Mutating a minibinder against phosphoglycolate phosphatase

The target, phosphoglycolate phosphatase from Pseudomonadota: MPISRSSSKPFTQQPVIIFDLDGTISDPKVGIVRCMNHALKAHGYPTRDEAEISRYIGPPLDLTFQTLVKSDDPVLVASLVATYRDRYATEGYAENTLYDGMVEVIKALAEHYPLAVCTSKRRDFAEMILARFDLLPYFQFVNGGEIGVQKTQQLSALLHQGDIDARAIMIGDRNVDLIAAHNNGLRAIGVLWGYGDEAELSQENPAEIVGSPEALTTAIRKLAAYIE

The starting binder, 78 residues long: MSDEELFRELARRVRRELFAAESQEEADRIVRRFRRRLQRLRREAEREGRSGRLTEEIYDLLEEILEIYFEAGWDGDW

In silico complex, binder last:
Amino acid sequence: MPISRSSSKPFTQQPVIIFDLDGTISDPKVGIVRCMNHALKAHGYPTRDEAEISRYIGPPLDLTFQTLVKSDDPVLVASLVATYRDRYATEGYAENTLYDGMVEVIKALAEHYPLAVCTSKRRDFAEMILARFDLLPYFQFVNGGEIGVQKTQQLSALLHQGDIDARAIMIGDRNVDLIAAHNNGLRAIGVLWGYGDEAELSQENPAEIVGSPEALTTAIRKLAAYIE
Amino acid sequence: MSDEELFRELARRVRRELFAAESQEEADRIVRRFRRRLQRLRREAEREGRSGRLTEEIYDLLEEILEIYFEAGWDGDW
């Protein structure tokens, strides 16, 4: 396949490389912890250290608050969730830490592949995060989440709309990313610097599991060549 | 069946189901079903005057269920 020699954007005849955002490009932990503690404090509960709160990152937010405050009162739980989400929408979404090496990887890959983001995070937040890192121009599109729409459905819609084809490669740090890719007939690469460990990621038999952003460029090039 | 035996059985069952789940939606249904079961048990214990220690044990199990959910690779919306 000839490679475009004059495009300022990734050549669309190459496989699209699709990144998750949270836990893959950047770590959302600081914002999440601060928003959880804000909600706890606003409702008269003790705040918790980051290490303690971090154990609760992942499960559904309402269930997490029930456990933290030891109450199933639906009015209280809904208020905690709303207070969390209010701070998240104004401050928390921007309180992210970029993973070391990801800027270099994204820049290098963008020279050869169209790049995209597929995230459960709302599109406008995802775009603002990428813009704050000066990374947004490297992505052909950002696909964001909506209430009730899961990653499998997001990737399915991208395939149906023609934004990606079956050669696309999903990059993610959690099993849900790998499951979504495989349910759509796509290959996936798992990454170990986010929130999932090797045991979790291995359950889905991804094409590769990589331990560092530096290794990701090589893994993607190898997989893209194989898919051809 | 003792409460301890019941809770061990529930933890084993939720682990099997969460690791076998094939979608985020299925995993979310599983954890919410077990939550409803645990809240029913808590309310029954309160009616019977056994609520204090049992309530703490139920929230300890709920925390364990969240750890299993995460360990199985599932992730909620934040």

The site centered on the target's Gly58–Pro59–Pro60 loop and the adjoining helix bearing Leu63 and Thr67. Lys70 and Asp72 lay toward one end, and Arg174, Val176 and Tyr195 toward the other. The binder covered this surface with its second and third helices and its C-terminal tail. All structures and binding outcomes here came from computational prediction, not measurement.

Each step was compared with the parent, the best design up to that point. Mutated residues belong to the binder, and the partners they touch belong to the target.

1. F70W and D75E were made together. Phe70 had rested against Arg174 and Tyr195, and Asp75 had formed a salt bridge with Arg174. The pair tightened the predicted hold and was carried forward. Trp70 also reached Gly58, while Glu75 kept the bridge and lay along Arg174 and Val176. Extra reach may have helped at either position, but neither mutation was tested alone.

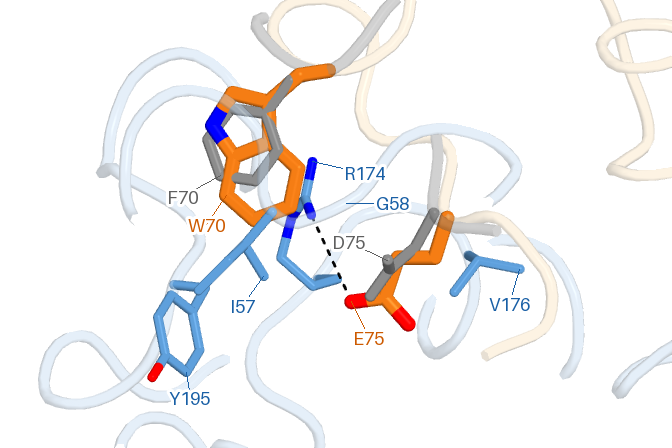
F70W and D75E near target Gly58, Arg174, Val176 and Tyr195, with old side chains gray, new ones orange and target residues blue. Each close-up shows one of several predicted models, with close polar atoms joined by dashes; the discussion ignores those that don't recur across predictions.

2. D28Y and D77I replaced two acids. Asp28 had grazed Pro60, and the backbone of Asp77 had hydrogen-bonded to Arg85. The variant was predicted to bind far more weakly and was dropped. It could not be placed reliably on the target, so there were no contacts to interpret and no way to divide the blame.

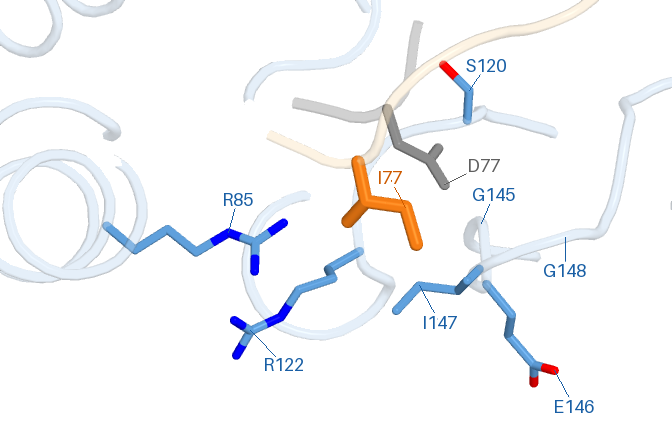
D77I with target Arg85, Ser120, Arg122 and the Gly145–Gly148 stretch.

3. Y59W enlarged a ring that lay against Gln66, Lys70 and Ser71 and hydrogen-bonded to the backbone of Ser71 and Asp72. The predicted effect was favorable, and this became the parent. Trp59 gave up those hydrogen bonds but added Thr67 to its contacts, and binder Arg35 gained bonds to Gln66 and the Leu63 backbone. The broader indole probably covered this helix end better than the phenol had.

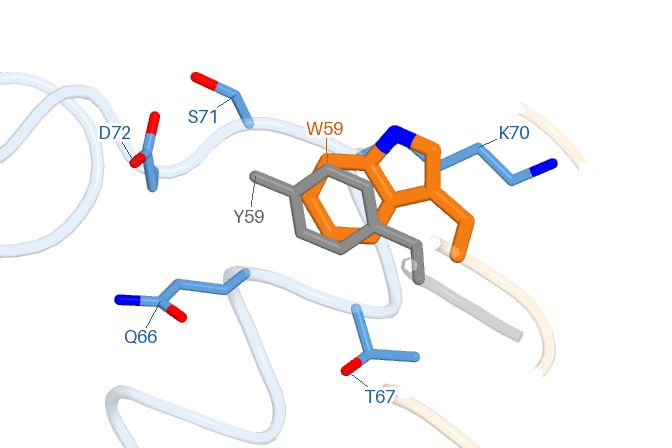
Y59W beside target Gln66, Thr67, Lys70, Ser71 and Asp72.

4. R42K and Y69R came next. Arg42 had paired with Asp72, and Tyr69 had lain over Pro59 and Pro60. The modelled grip was far looser, and the parent stayed. No trustworthy pose emerged. Lysine at least preserved the charge at 42, so losing the ring at 69 seemed the likelier cause, though this step could not prove it.

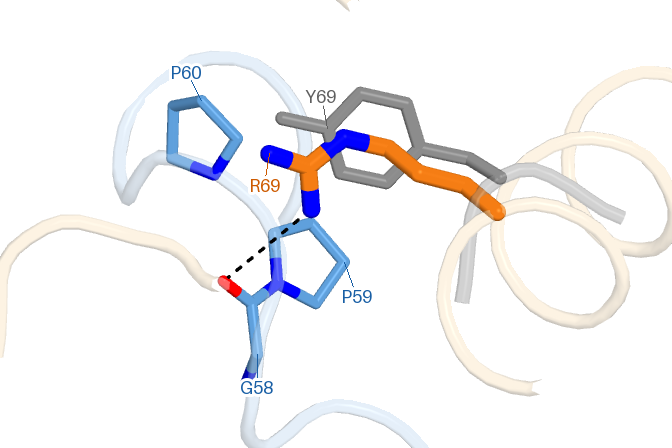
Y69R at target Gly58, Pro59 and Pro60.

5. R35Q was combined with W70F, a return to the original residue. Arg35 had touched Leu63 and hydrogen-bonded to its backbone, Gln66 and Thr67; Trp70 had contacted Gly58, Arg174 and Tyr195. Predicted affinity rose, and both mutations were kept. Gln35 retained only the contact with Leu63, while Phe70 held all the tryptophan's partners. The larger ring was apparently unnecessary, but the contacts did not explain the gain.

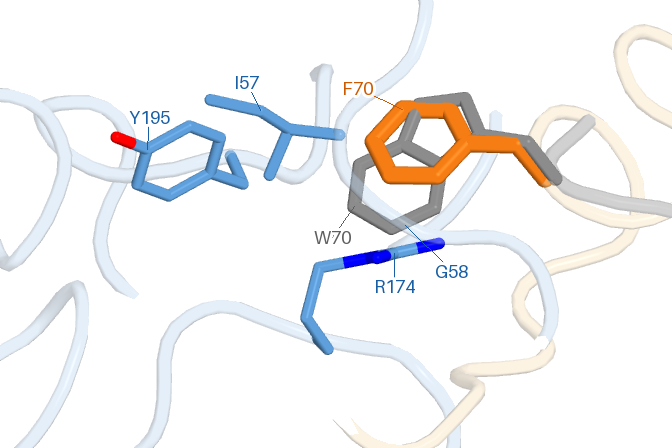
W70F among target Ile57, Gly58, Arg174 and Tyr195.

6. Y69E put an acid in place of the ring covering Pro59 and Pro60. The computed effect was strongly unfavorable, and the mutation was discarded. Glu69 hardly reached either proline. Proline rings stack well against aromatic faces, which a flexible carboxylate side chain cannot imitate. Made alone, this mutation showed how much depended on position 69.

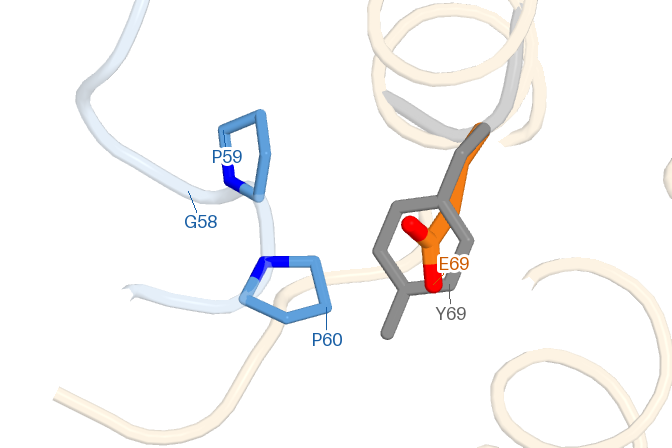
Y69E next to target Gly58, Pro59 and Pro60.

7. R43V and E56K altered two charged residues, Arg43 having been bridged to Asp72 and Glu56 to Lys70. The predicted hold stayed about as it was, and so the parent remained. Neither new side chain kept a lasting contact with the target. These salt bridges probably contributed little, as is common where water competes for the charges.

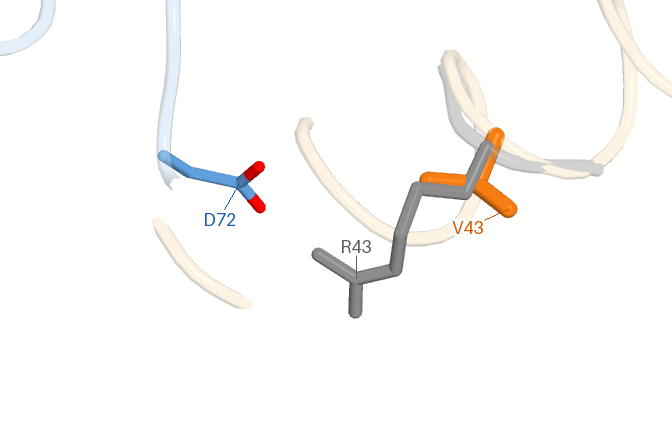
R43V and target Asp72.

8. E25M and E75W exchanged acids for hydrophobic residues. Glu25 had only brushed Gln150, whereas Glu75 had lain against Arg174 in a salt bridge. Modelled affinity fell, and the pair was set aside. Met25 remained marginal, and Trp75 turned to Ile57, Gly58 and Tyr195. The new packing may not have repaid the loss of Arg174, although a cost from Met25 could not be excluded.

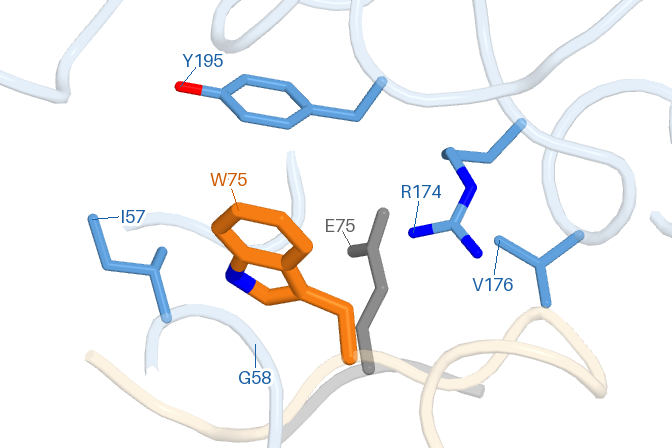
E75W among target Ile57, Gly58, Arg174, Val176 and Tyr195.

9. V31I added a methylene group to a side chain touching Leu63. It had no appreciable predicted effect and was not adopted. Ile31 met the same leucine and found no further partner, suggesting that valine already supplied the hydrophobic surface this spot could use.

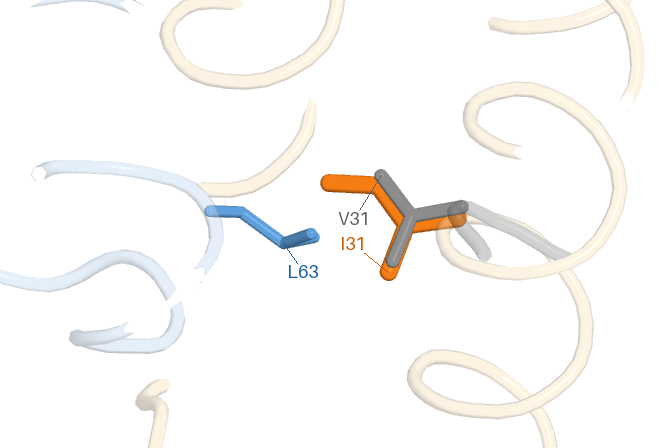
V31I against target Leu63.

10. Q39D replaced a glutamine that hydrogen-bonded to Gln66 and leaned on Asp72. The computed grip was essentially unchanged, leaving the parent in place. Asp39 lost the hydrogen bond and brought its negative charge close to Asp72. Tolerance of both changes suggested a forgiving position, perhaps because solvent screened the repulsion.

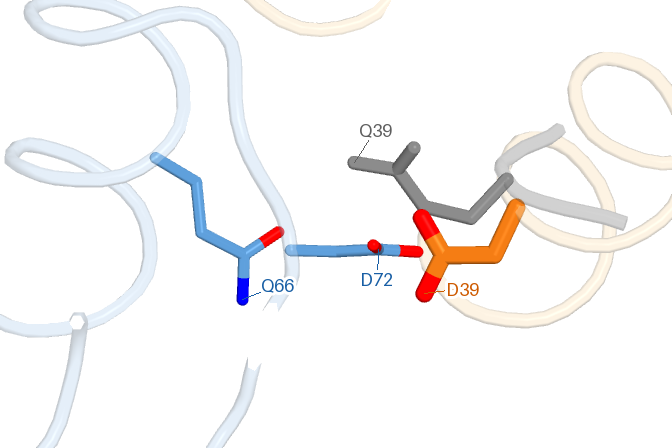
Q39D with target Gln66 and Asp72.

11. L62P changed a residue in the third helix that made only glancing contact with Thr67. Predicted affinity dropped sharply, and the variant was abandoned. Pro62 touched Thr67 just as lightly, so direct contact offered little explanation. Proline lacks the amide hydrogen a helix needs, and it probably disturbed the segment presenting binder Trp59, Leu66 and Tyr69.

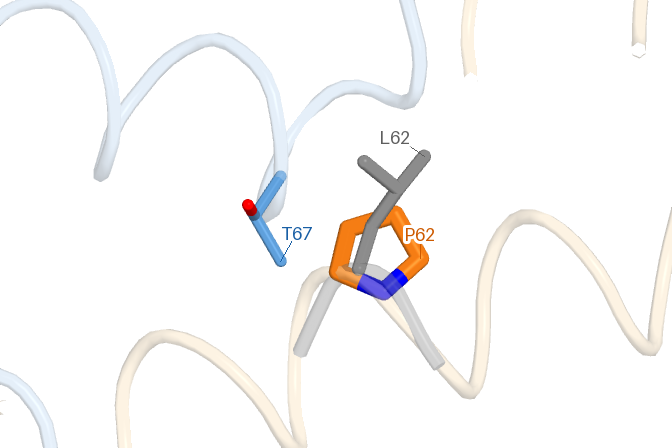
L62P near target Thr67.

12. Q39R and A72W introduced two large side chains. Gln39 had contacted Gln66 and Asp72, and the backbone of binder Ala72 had hydrogen-bonded to Asn175. The modelled result was highly unfavorable, and neither was retained. Arg39 found no stable partner, Trp72 merely skimmed Asn175 and Val176, and the binder's second helix lost contacts with Gln150, Leu63 and Asp72. Bulk at 72 may have shifted the binder, but the two mutations were not separated.

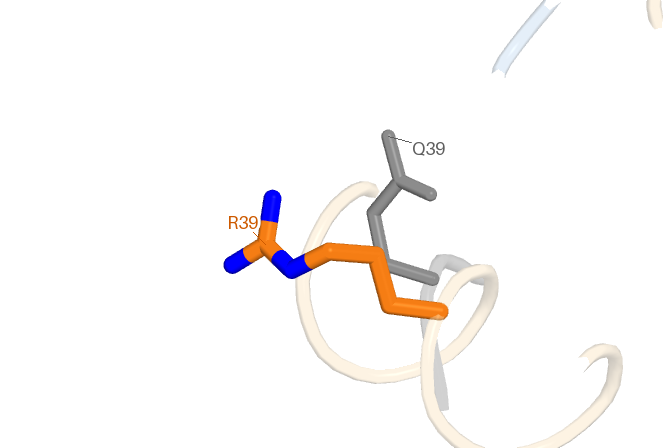
Q39R, with the old binder superimposed on the new pose and no target residue near enough to draw.

13. Y69K and G76A both bordered the target's proline loop. Tyr69 had covered Pro59 and Pro60, and Gly76 had made a main-chain hydrogen bond with Gly58. The predicted hold became much looser, so the parent stood. Lys69 reached only Pro59. Ala76 kept the bond and pressed against Gly58, while binder Glu75 lost its bridge to Arg174. The result fitted a need for a ring at 69, though the added methyl may also have crowded the loop.

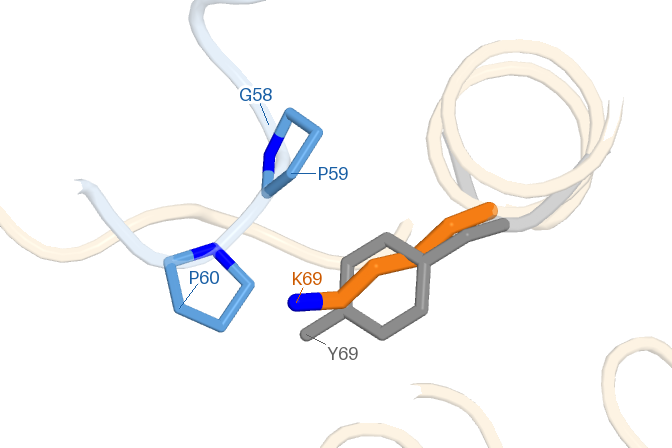
Y69K beside target Gly58, Pro59 and Pro60.

14. Q39H placed an imidazole where glutamine had bonded to Gln66 and touched Asp72. The mutation was neutral for predicted affinity and was not carried forward. His39 reproduced both interactions, as a polar side chain of similar reach might be expected to do, and apparently added nothing useful.

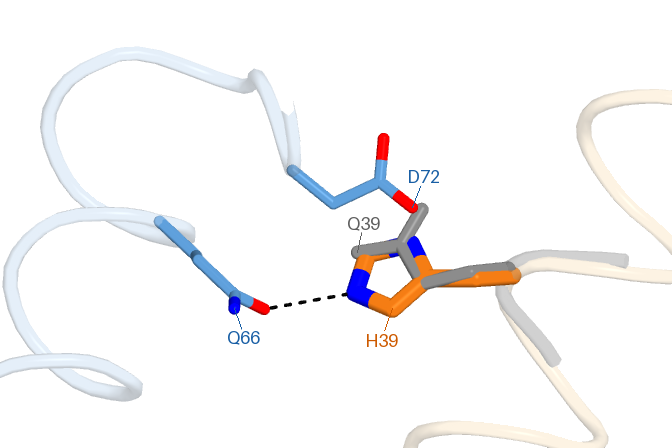
Q39H with target Gln66 and Asp72.

15. L66K put a charge where leucine had nestled against Pro59 and Leu63. The computed effect was severely unfavorable, and the leucine stayed. Lys66 kept both partners, added Thr64 and Thr67, and even hydrogen-bonded to Thr67. Those additions probably could not pay for stripping water from an ammonium group in a largely nonpolar patch.

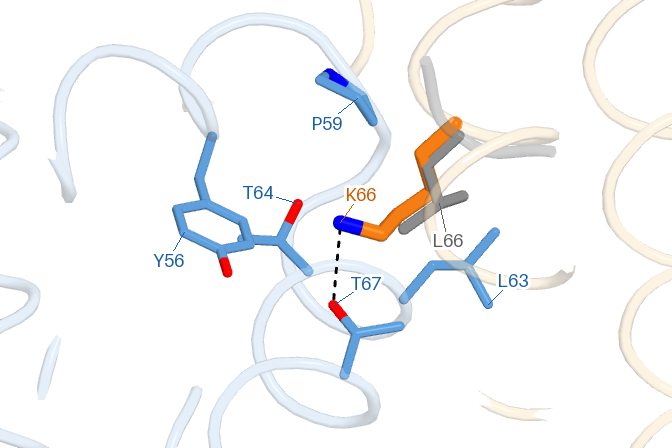
L66K among target Tyr56, Pro59, Leu63, Thr64 and Thr67.

16. W74F and G76N altered the tail, where Trp74 had rested on Val176 and Ile179 and Gly76 had bonded to the Gly58 backbone. The modelled grip loosened, and the pair was rejected. Phe74 left its hydrophobic patch and only grazed Gly58 and Arg174. Asn76 kept the main-chain bond, added a side-chain bond to Gly58 and touched both prolines. Either the smaller ring or the loss of glycine's flexibility could have unsettled the tail.

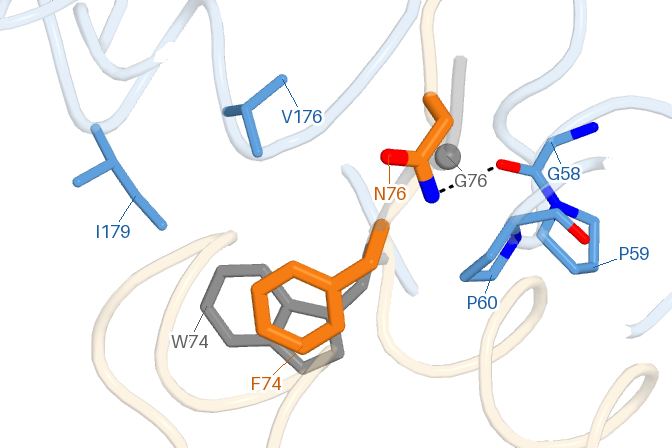
W74F and G76N with target Gly58, Pro59, Pro60, Val176 and Ile179.

17. R43L substituted leucine for the arginine paired with Asp72. Predicted affinity was about the same, and the parent was retained. Leu43 made no persistent contact with the target. This single mutation supported the inference from step 7 that the bridge was dispensable, at least with binder Arg42 still available to Asp72.

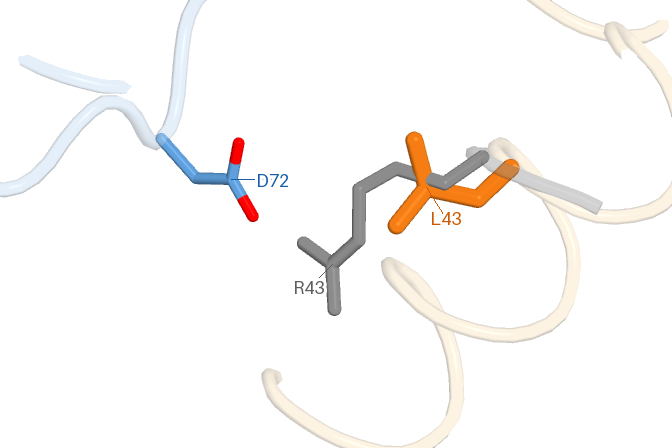
R43L and target Asp72.

18. F70D replaced a ring that touched Gly58, Arg174 and Tyr195 and whose backbone hydrogen-bonded to Arg174. The computed effect was negligible, and the parent stayed. Asp70 kept the backbone bond, touched Pro59 and formed a salt bridge with Arg174, while binder Glu75 lost its own bridge to that arginine. The new charge pairing may have offset the lost aromatic packing.

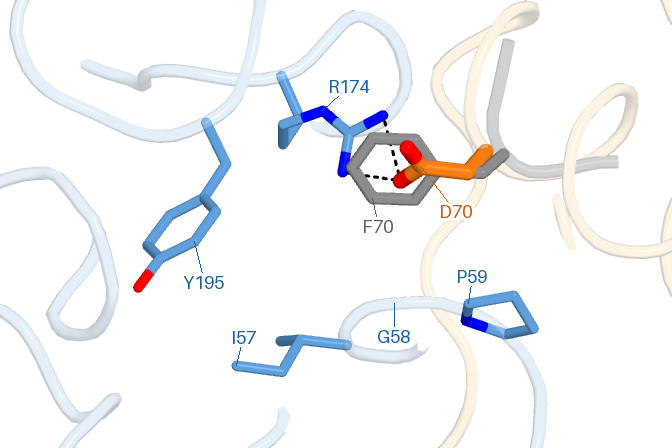
F70D among target Ile57, Gly58, Pro59, Arg174 and Tyr195.

The best design was the one from step 5, which differed from the start by R35Q, Y59W and D75E. It was predicted to bind far better than the starting binder, with a confidently modelled interface.

Its sequence: MSDEELFRELARRVRRELFAAESQEEADRIVRRFQRRLQRLRREAEREGRSGRLTEEIWDLLEEILEIYFEAGWEGDW

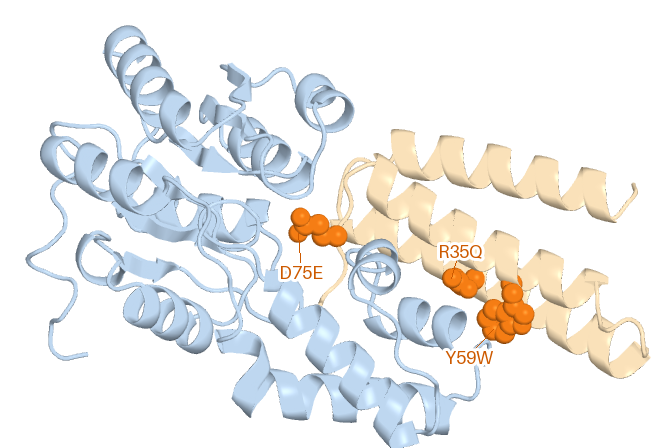
The final complex, with the target pale blue, the binder pale orange and side chains that differ from the start shown as orange spheres.

The predictions favored a binder that covered the target's proline loop and adjoining helix with nonpolar surface. That meant an aromatic ring at binder position 69 over Pro59 and Pro60, leucine at 66 against Pro59 and Leu63, and tryptophan at 59 across Gln66, Thr67 and Lys70. Valine or isoleucine served at 31, and glutamine at 35 was part of an improving pair. Near target Arg174, phenylalanine, tryptophan and aspartate were all workable at 70, and an acid at 75 was present in every parent. The tail fared best with Trp74 on Val176 and Ile179 and Gly76 against Gly58, although these were only changed alongside other mutations.

The models argued against a charge at binder position 66 or 69 and a proline within the third helix. Less certainly, they also disfavored bulk at 72 and replacing Asp28 and Asp77 together. Positions 39, 43 and 56 tolerated changes with no predicted gain, so the polar contacts around target Lys70 and Asp72 appeared to matter less than the fit of the hydrophobic center.